Client: The target is an ArsR family transcriptional regulator from Thermoprotei, possibly just one domain of it: MRRPVPIEALIMDLIRDKGDMWFNDLMQALRAWYPDVTEKEVLMALMRLELSRLIIVQKVVRKDGATYHIRVVKD

The starting binder is a nanobody: EVQLVESGGGVVQPGGSLRLSCAASGFIFSERTMYWYRQAAGIERELIASILGESYTYYVDSVKGRFTISRDNSENTMYLQMNSLRAEDTGLYYCASLNLRAMFRSGKLAFYWGQGTLVTVSS

Here is the predicted structure of the unmutated complex.
């Protein structure tokens, strides 16, 4: 499926607008515009953005499992 | 008020080059992804390139290796360097940015658009 906006670009604009996001909230937001997006696609996009030093992805381990918190790298 | 103003279009022969500019105002330019779209006659606008931050770029396959997107955040300006131009590159070129408020309100993708700058590649 061709997407009019690359998911990395949408992710960045969302996180900058919100300041930071938990992964589940990011997935829910993205699916409003891209209902077919998978967690794997988003995690791969987050890894590419983190490798480019645009975001920080923190793994958070809780009693009931692990999740991720995402923040924009500030100047 | 958000404004996007494209410039640099013109008539050029196949194999030639052009450099487009997009002057932006009304938002924090350095914090936003910027996009180039183009529209040929009878076809819907199509994304051709985007730039995230200073150097995180995306290109559609038909322009890869020929076009380079860049930005100068101190001048609130985005550029598109177009080399090795072909007849099929002819069209109206638009710069764009996402309209997040409209997107949250409607649940649909929404953009701010410039007026476009015309590129004609003809022999």
């Amino acid at each position: 499926m061709r997407r009019p906006v690359p998911i990395e670009a949408l992710i960045m604009d969302l996180i900058r607008d919100k300041g930071d996001m938990w992964f589940n909230d990011l997935m829910q937001a993205l699916r409003a515009w891209y209902p077919d997006v998978t967690e794997k696609e988003v995690l791969m996009a987050l890894m590419r953005l983190e490798l480019s030093r645009l975001i920080i992805v923190q793994k958070v381990v809780r009693k009931d499992g692990a999740t991720y918190h995402i923040r924009v790298v500030k100047d | 008020e958000v404004q996007l103003v494209e410039s640099g279009g013109g008539v050029v022969q196949p194999g030639g080059s052009l450099r487009l500019s997009c002057a932006a105002s009304g938002f924090i330019f350095s914090e936003r992804t910027m996009y180039w779209y183009r529209q040929a006659a009878g076809i819907e606008r199509e994304l051709i390139a985007s730039i995230l931050g200073e150097s995180y770029t995306y290109y559609v396959d038909s322009v890869k290796g020929r076009f380079t997107i860049s930005r100068d955040n101190s001048e609130n300006t985005m550029y598109l360097q177009m080399n090795s131009l072909r007849a099929e590159d002819t069209g109206l070129y638009y710069c764009a940015s996402l309209n997040l408020r409209a997107m949250f309100r409607s649940g649909k993708l929404a953009f701010y658009w410039g007026q476009g700058t015309l590129v004609t590649v003809s022999s």

How does it sit on the target?

Consultant: All structures and binding outcomes here are computed predictions, not measurements. Numbering is sequential along each chain, with no antibody scheme.

Binder R32 and T33 in CDR1 make polar contacts with target D13. In CDR2, binder L52 and Y56 lie against target E8 and L54. CDR3 covers target D13, D17 and W33, while binder Y35, Y37, L47 and Y58 meet the target loop from P4 to P6.

Client: The first step pairs Y35W with F104P. Is that harmful or helpful?

Consultant: Harmful, the predictions suggest. Binder W35 keeps target V5 and A9 and adds P6, but binder Y37 loses its hydrogen bond to the target P4 backbone. Proline at binder 104 touches target A32 and W33, giving up L14 and K18. Either edit could be responsible, and both are dropped.

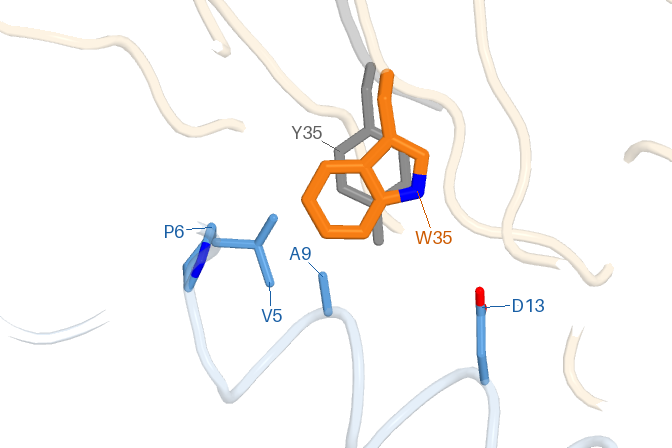
Y35W beside target V5, P6, A9 and D13, with the old side chain gray, the new one orange and target residues blue. Dashes in these pictures mark polar contacts in a single prediction; only those that persist from model to model count as bonds in the text.

Client: After L98T in CDR3, how well does the nanobody bind?

Consultant: Less well than before, by prediction, so leucine stays. It rests against target V5 and D13, whereas threonine keeps V5 and hydrogen-bonds to D13. Those reasonable contacts don't explain the decline.

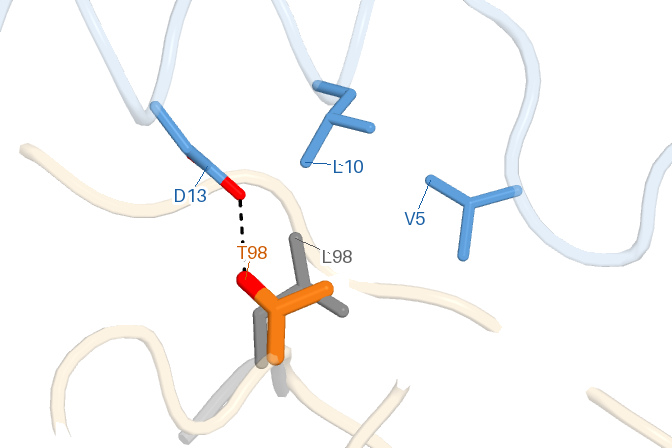
L98T beside target V5, L10 and D13.

Client: Is E31R in CDR1 an improvement or a regression over the working design?

Consultant: Neither; it is predicted to perform on par and isn't adopted. Both residues hydrogen-bond to target R16 through their backbone, which may be why reversing the side chain's charge matters little.

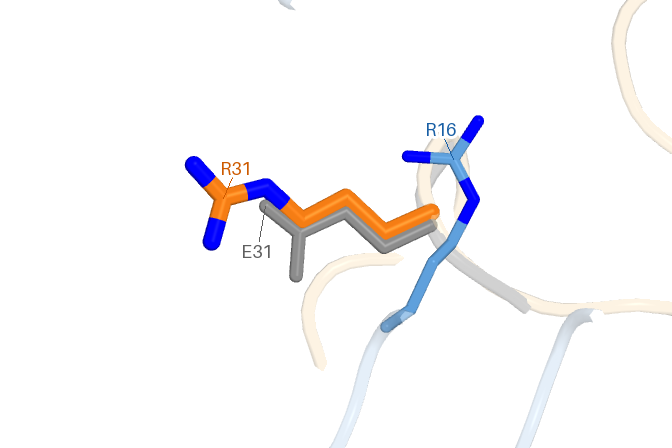
E31R beside target R16.

Client: Is L100D in CDR3 harmful or helpful?

Consultant: Very harmful, apparently: the prediction yields no reliable binding arrangement. Binder L100 lies against target D13 and D17, so aspartate would plausibly sacrifice packing and be repelled by both acids. Leucine stays.

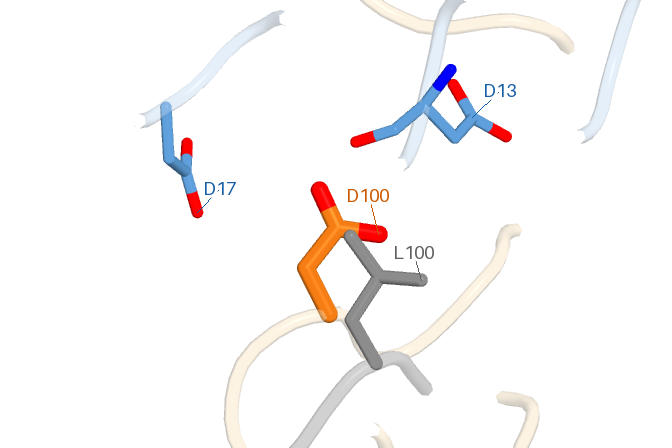
L100D beside target D13 and D17.

Client: How well does it bind after L98R and R101H?

Consultant: Probably far less well, going by the model. Binder R98 forms a salt bridge with target D13 but leaves V5, and binder T33 loses its hydrogen bonds to that aspartate. Binder H101 gives up arginine's salt bridge to target D17. The new charge pair seems to come at the expense of existing polar contacts, and neither edit is kept.

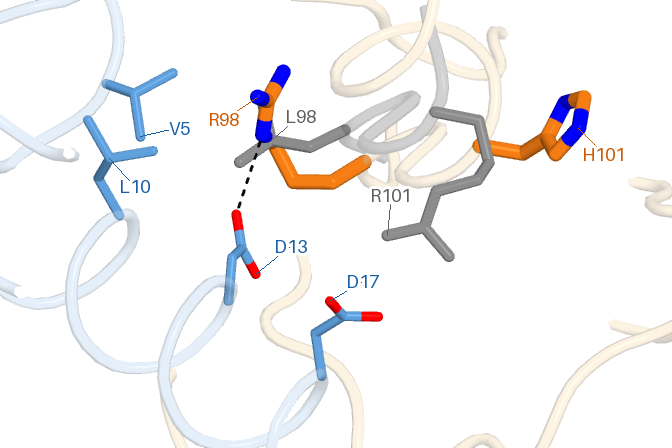
L98R and R101H beside target V5, L10, D13 and D17.

Client: Is Y56Q with L98H an improvement or a regression?

Consultant: A large predicted regression, so both are discarded. Binder Y56 hydrogen-bonds to target E8 and lies against E8, L49, S52 and L54, while binder L98 touches target V5 and D13. The variant can't be placed with confidence, so its contacts can't tell us which edit matters.

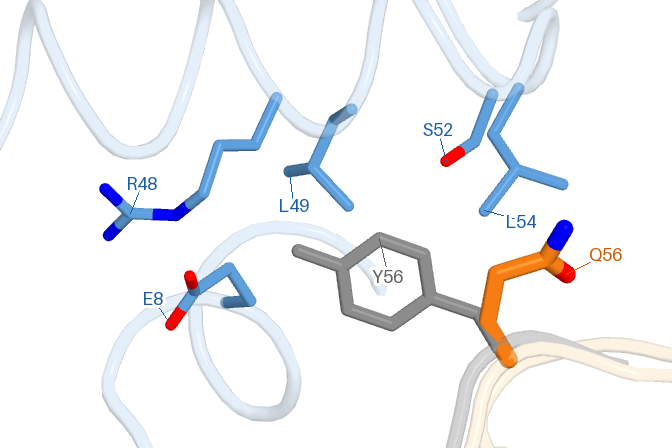
Y56Q beside target E8, R48, L49, S52 and L54.

Client: Do T33S and L100N together harm or help?

Consultant: They are predicted to harm, and the working design stands. Binder S33 keeps the hydrogen bonds to target D13 but loses contact with A9. Binder N100 only grazes target D13 and D17, and binder L52 leaves target M12. Thinner packing may be the cost, though neither edit is isolated.

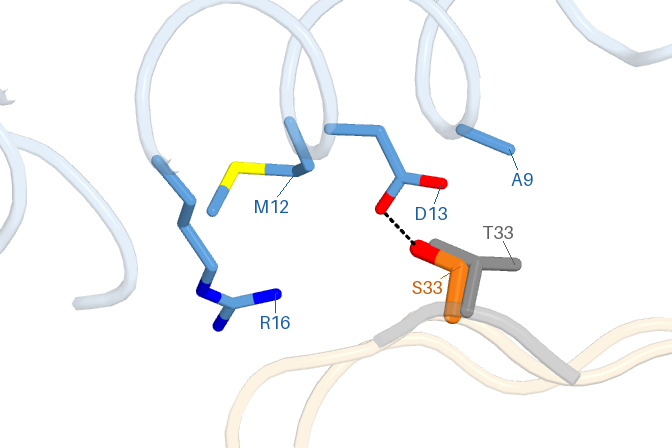
T33S beside target A9, M12, D13 and R16.

Client: After Y56Q and M103V, how well does it bind?

Consultant: Much less well, in the prediction, so neither stays. Binder Q56 still touches target S52 and L54 but loses L49 and all contact with E8. Binder V103 touches target W33 as methionine does, though binder F104 loses that contact. Both Y56Q variants fare badly, which hints that the tyrosine matters, but each carries a second edit.

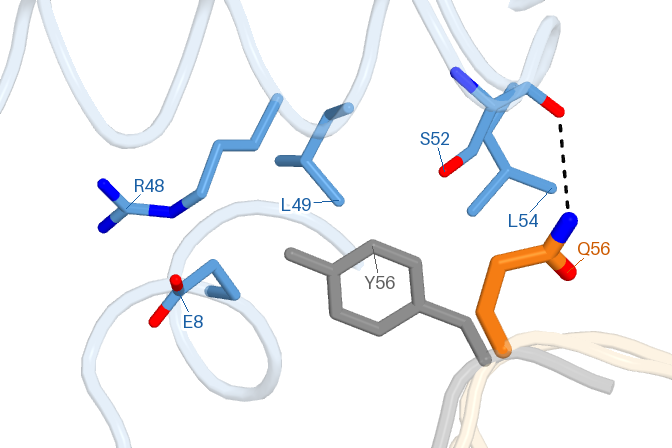
Y56Q beside target E8, R48, L49, S52 and L54.

Client: Is L52V in CDR2 an improvement or a regression?

Consultant: A predicted improvement, and it becomes the working design. Leucine touches target E8, M12 and L54; valine keeps M12 and trades the others for A9. The shorter, branched side chain may fit more snugly against this target helix.

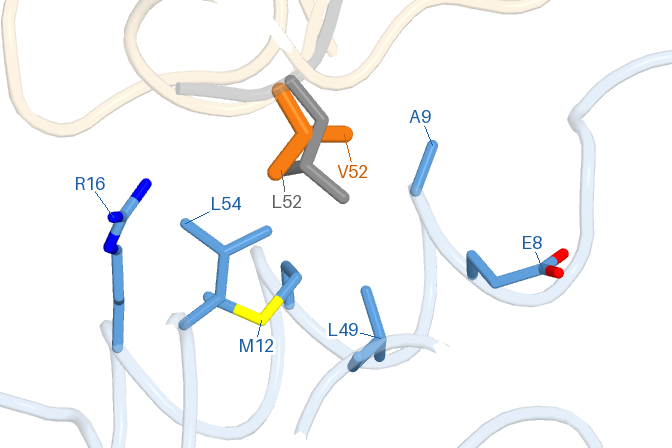
L52V beside target E8, A9, M12 and L54.

Client: Is V52T harmful or helpful?

Consultant: Neither, as modelled, so valine stays. Threonine, similar in shape but polar, keeps target M12 and loses A9. Meanwhile binder E54 gains a salt bridge to target R16 and contact with target L54, which may offset the loss.

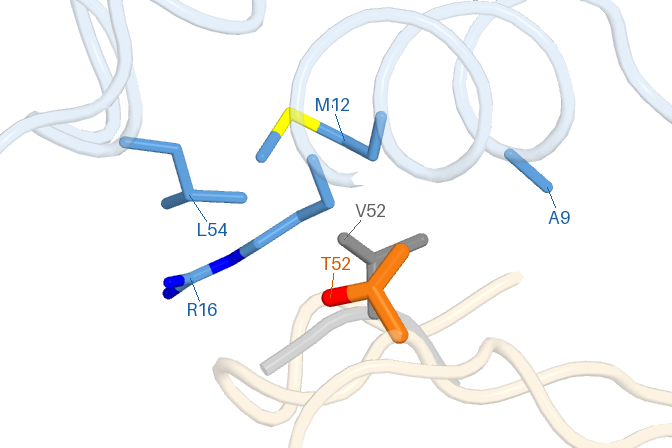
V52T beside target A9, M12, R16 and L54.

Client: How well does it bind after E31H?

Consultant: About as well as before, the model suggests. In the working design, binder E31 only brushes target D13 and R16. Histidine rests against that arginine with no evident benefit, so glutamate remains at this seemingly tolerant position.

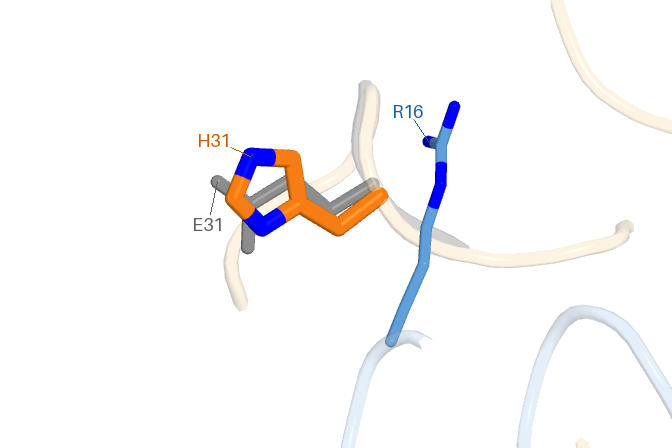
E31H beside target R16.

Client: Is Y58M with M103D an improvement or a regression?

Consultant: A computed regression, and both are dropped. Binder M58 keeps target P6 and adds E8, but binder D103 has no stable contact where methionine touches target W33. Binder L98 and F104 also lose target V5 and L14, respectively. A charge beside the target's tryptophan is a plausible cause, though not an isolated one.

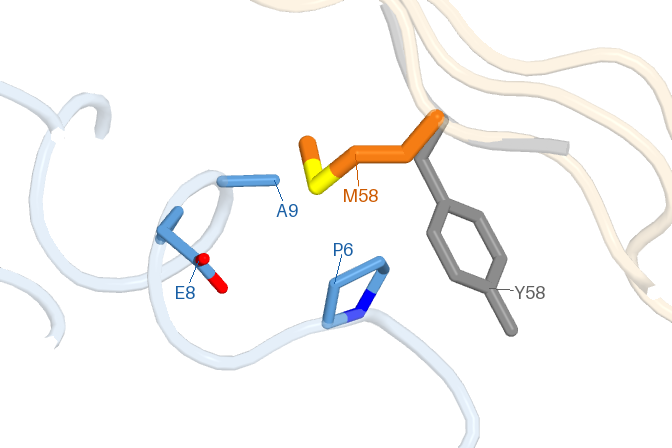
Y58M beside target P6, E8 and A9.

Client: Are L98Y and M103W harmful or helpful?

Consultant: Very harmful, by prediction, with no trustworthy placement on the target. The working design keeps L98 against target V5, L10 and D13, and M103 against target W33. Larger rings may crowd these sites, but there are no new contacts to confirm that.

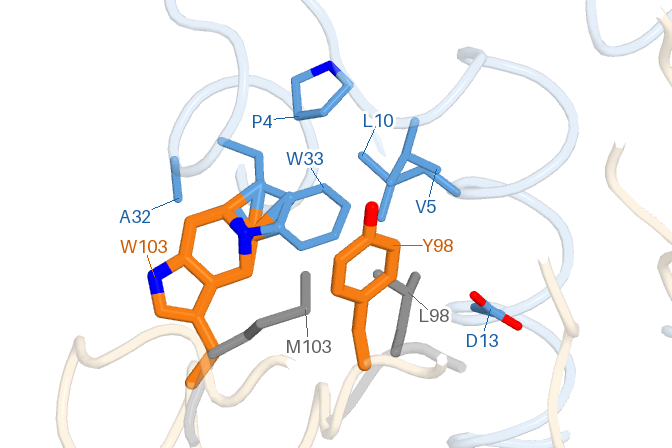
L98Y and M103W beside target V5, L10, D13 and W33.

Client: After Y56W with L98Y, how well does it bind?

Consultant: Far less well is the expectation, so both are discarded. Again no dependable complex emerges. Tryptophan lacks the hydroxyl that binder Y56 can offer target E8, and tyrosine at binder 98 may be too bulky beside target V5, L10 and D13. Its presence in both failed pairs is suggestive without being proof.

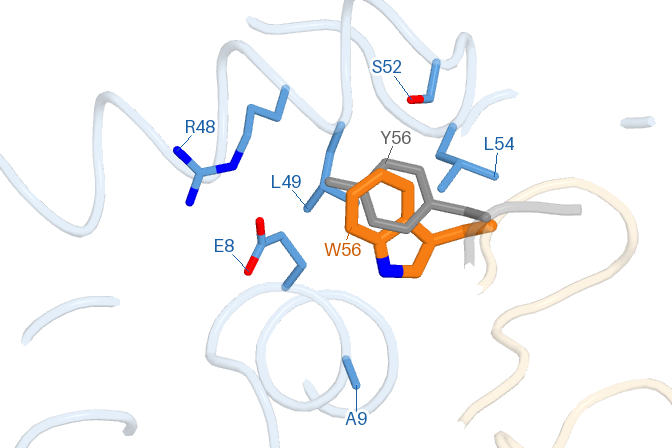
Y56W beside target E8, R48, L49, S52 and L54.

Client: Is L109Y in CDR3 an improvement or a regression?

Consultant: Neither; predicted binding is on par, and leucine remains. Tyrosine keeps target P4, W33 and Y34, although binder positions 109 and 98 both lose target V5. There appears to be room for a ring here.

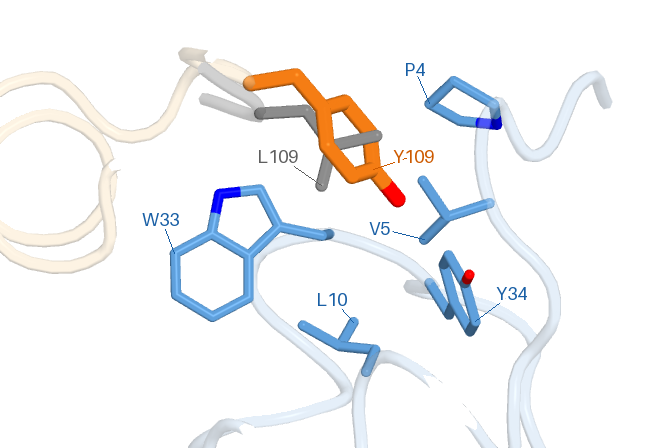
L109Y beside target P4, V5, L10, W33 and Y34.

Client: Is Y58I with L98N harmful or helpful?

Consultant: Helpful, according to the prediction, and both enter the working design. Binder I58 keeps target P6 and adds E8. Binder N98 exchanges leucine's packing for a hydrogen bond to target D13, while binder R32 loses its salt bridge there and binder L109 shifts from target V5 to L10. Threonine at binder 98 also bonds to target D13 yet fares worse, so that bond alone is no explanation, and the credit belongs to the pair.

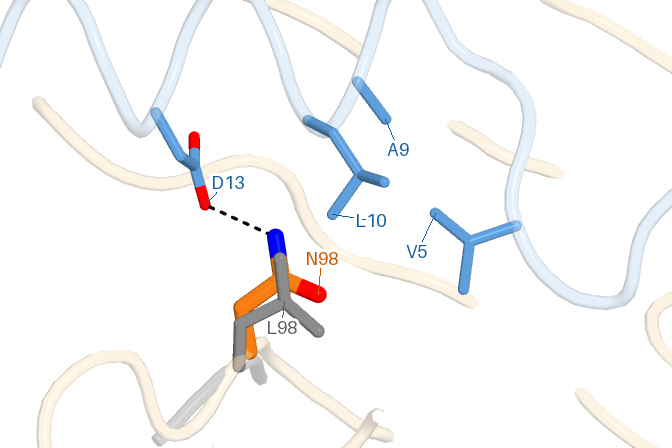
L98N beside target V5, A9, L10 and D13.

Client: How well does it bind after T33S and L109F?

Consultant: Probably better than before, as computed, and both are carried forward. Binder S33 keeps threonine's contacts with target A9 and D13 and adds a hydrogen bond to the A9 backbone. Binder F109 keeps target P4, L10, W33 and Y34 and adds V5, so its ring may fill this hydrophobic patch more fully. Binder S50 and F111 also gain target P6 and P4, respectively. The two edits' shares can't be separated.

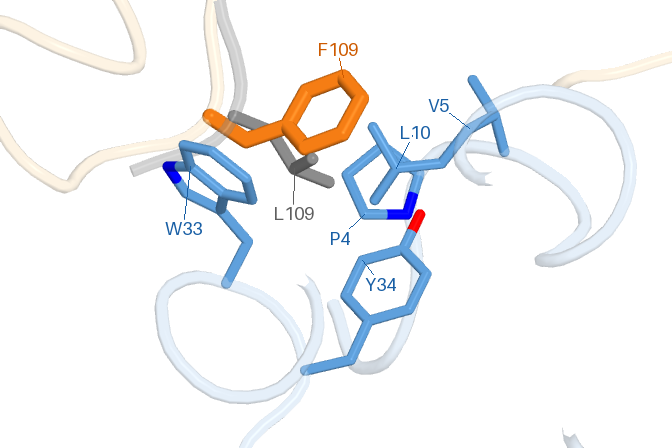
L109F beside target P4, V5, L10, W33 and Y34.

Client: Is Y35K with S50L an improvement or a regression?

Consultant: A large regression in predicted binding, so neither is kept. Binder Y35 lies against target V5 and A9, whereas lysine scarcely reaches V5. Binder L50 in CDR2 keeps target P6 and adds A9, but binder F111 loses target P4. Putting a charge on this nonpolar surface may hurt, as may leucine's added bulk.

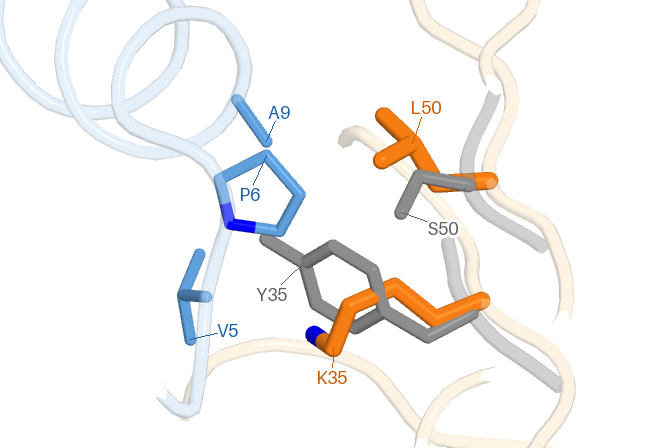
S50L and Y35K beside target V5, P6 and A9.

Client: Which design comes out best overall?

Consultant: The one carrying T33S, L52V, Y58I, L98N and L109F. It is predicted to bind far better than the start, with a confidently modelled interface. Its sequence is: EVQLVESGGGVVQPGGSLRLSCAASGFIFSERSMYWYRQAAGIERELIASIVGESYTIYVDSVKGRFTISRDNSENTMYLQMNSLRAEDTGLYYCASNNLRAMFRSGKFAFYWGQGTLVTVSS

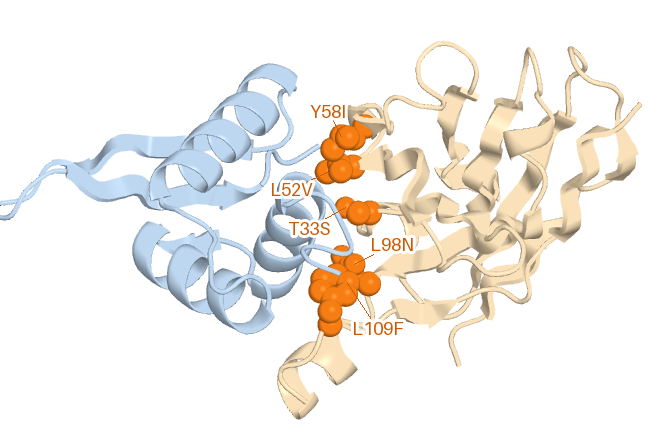
The final complex, with the target pale blue, the binder pale orange and side chains that differ from the start as orange spheres.

Client: So what does this target want from a binder?

Consultant: The predictions favor compact polar groups around target D13, surrounded by nonpolar packing. Binder S33 and N98 hydrogen-bond to that aspartate, and binder R32 regains its salt bridge there in the final model. Binder L100 lies across target D13 and D17.

For the target's hydrophobic surface from P4 to P6 and around W33, they favor aromatic or aliphatic side chains: binder Y35, I58, M103, F104, F109 and F111. In CDR2, they favor a small branched residue at 52 against target M12, and tyrosine at 56 to both pack against and hydrogen-bond to target E8. Binder 31 tolerates quite different side chains.

They argue most directly against aspartate at binder 100, beside the target's acids. On the less certain evidence of paired edits, they also favor avoiding large side chains at 98, charges at 35 or 103, proline at 104 and replacement of the tyrosine at 56.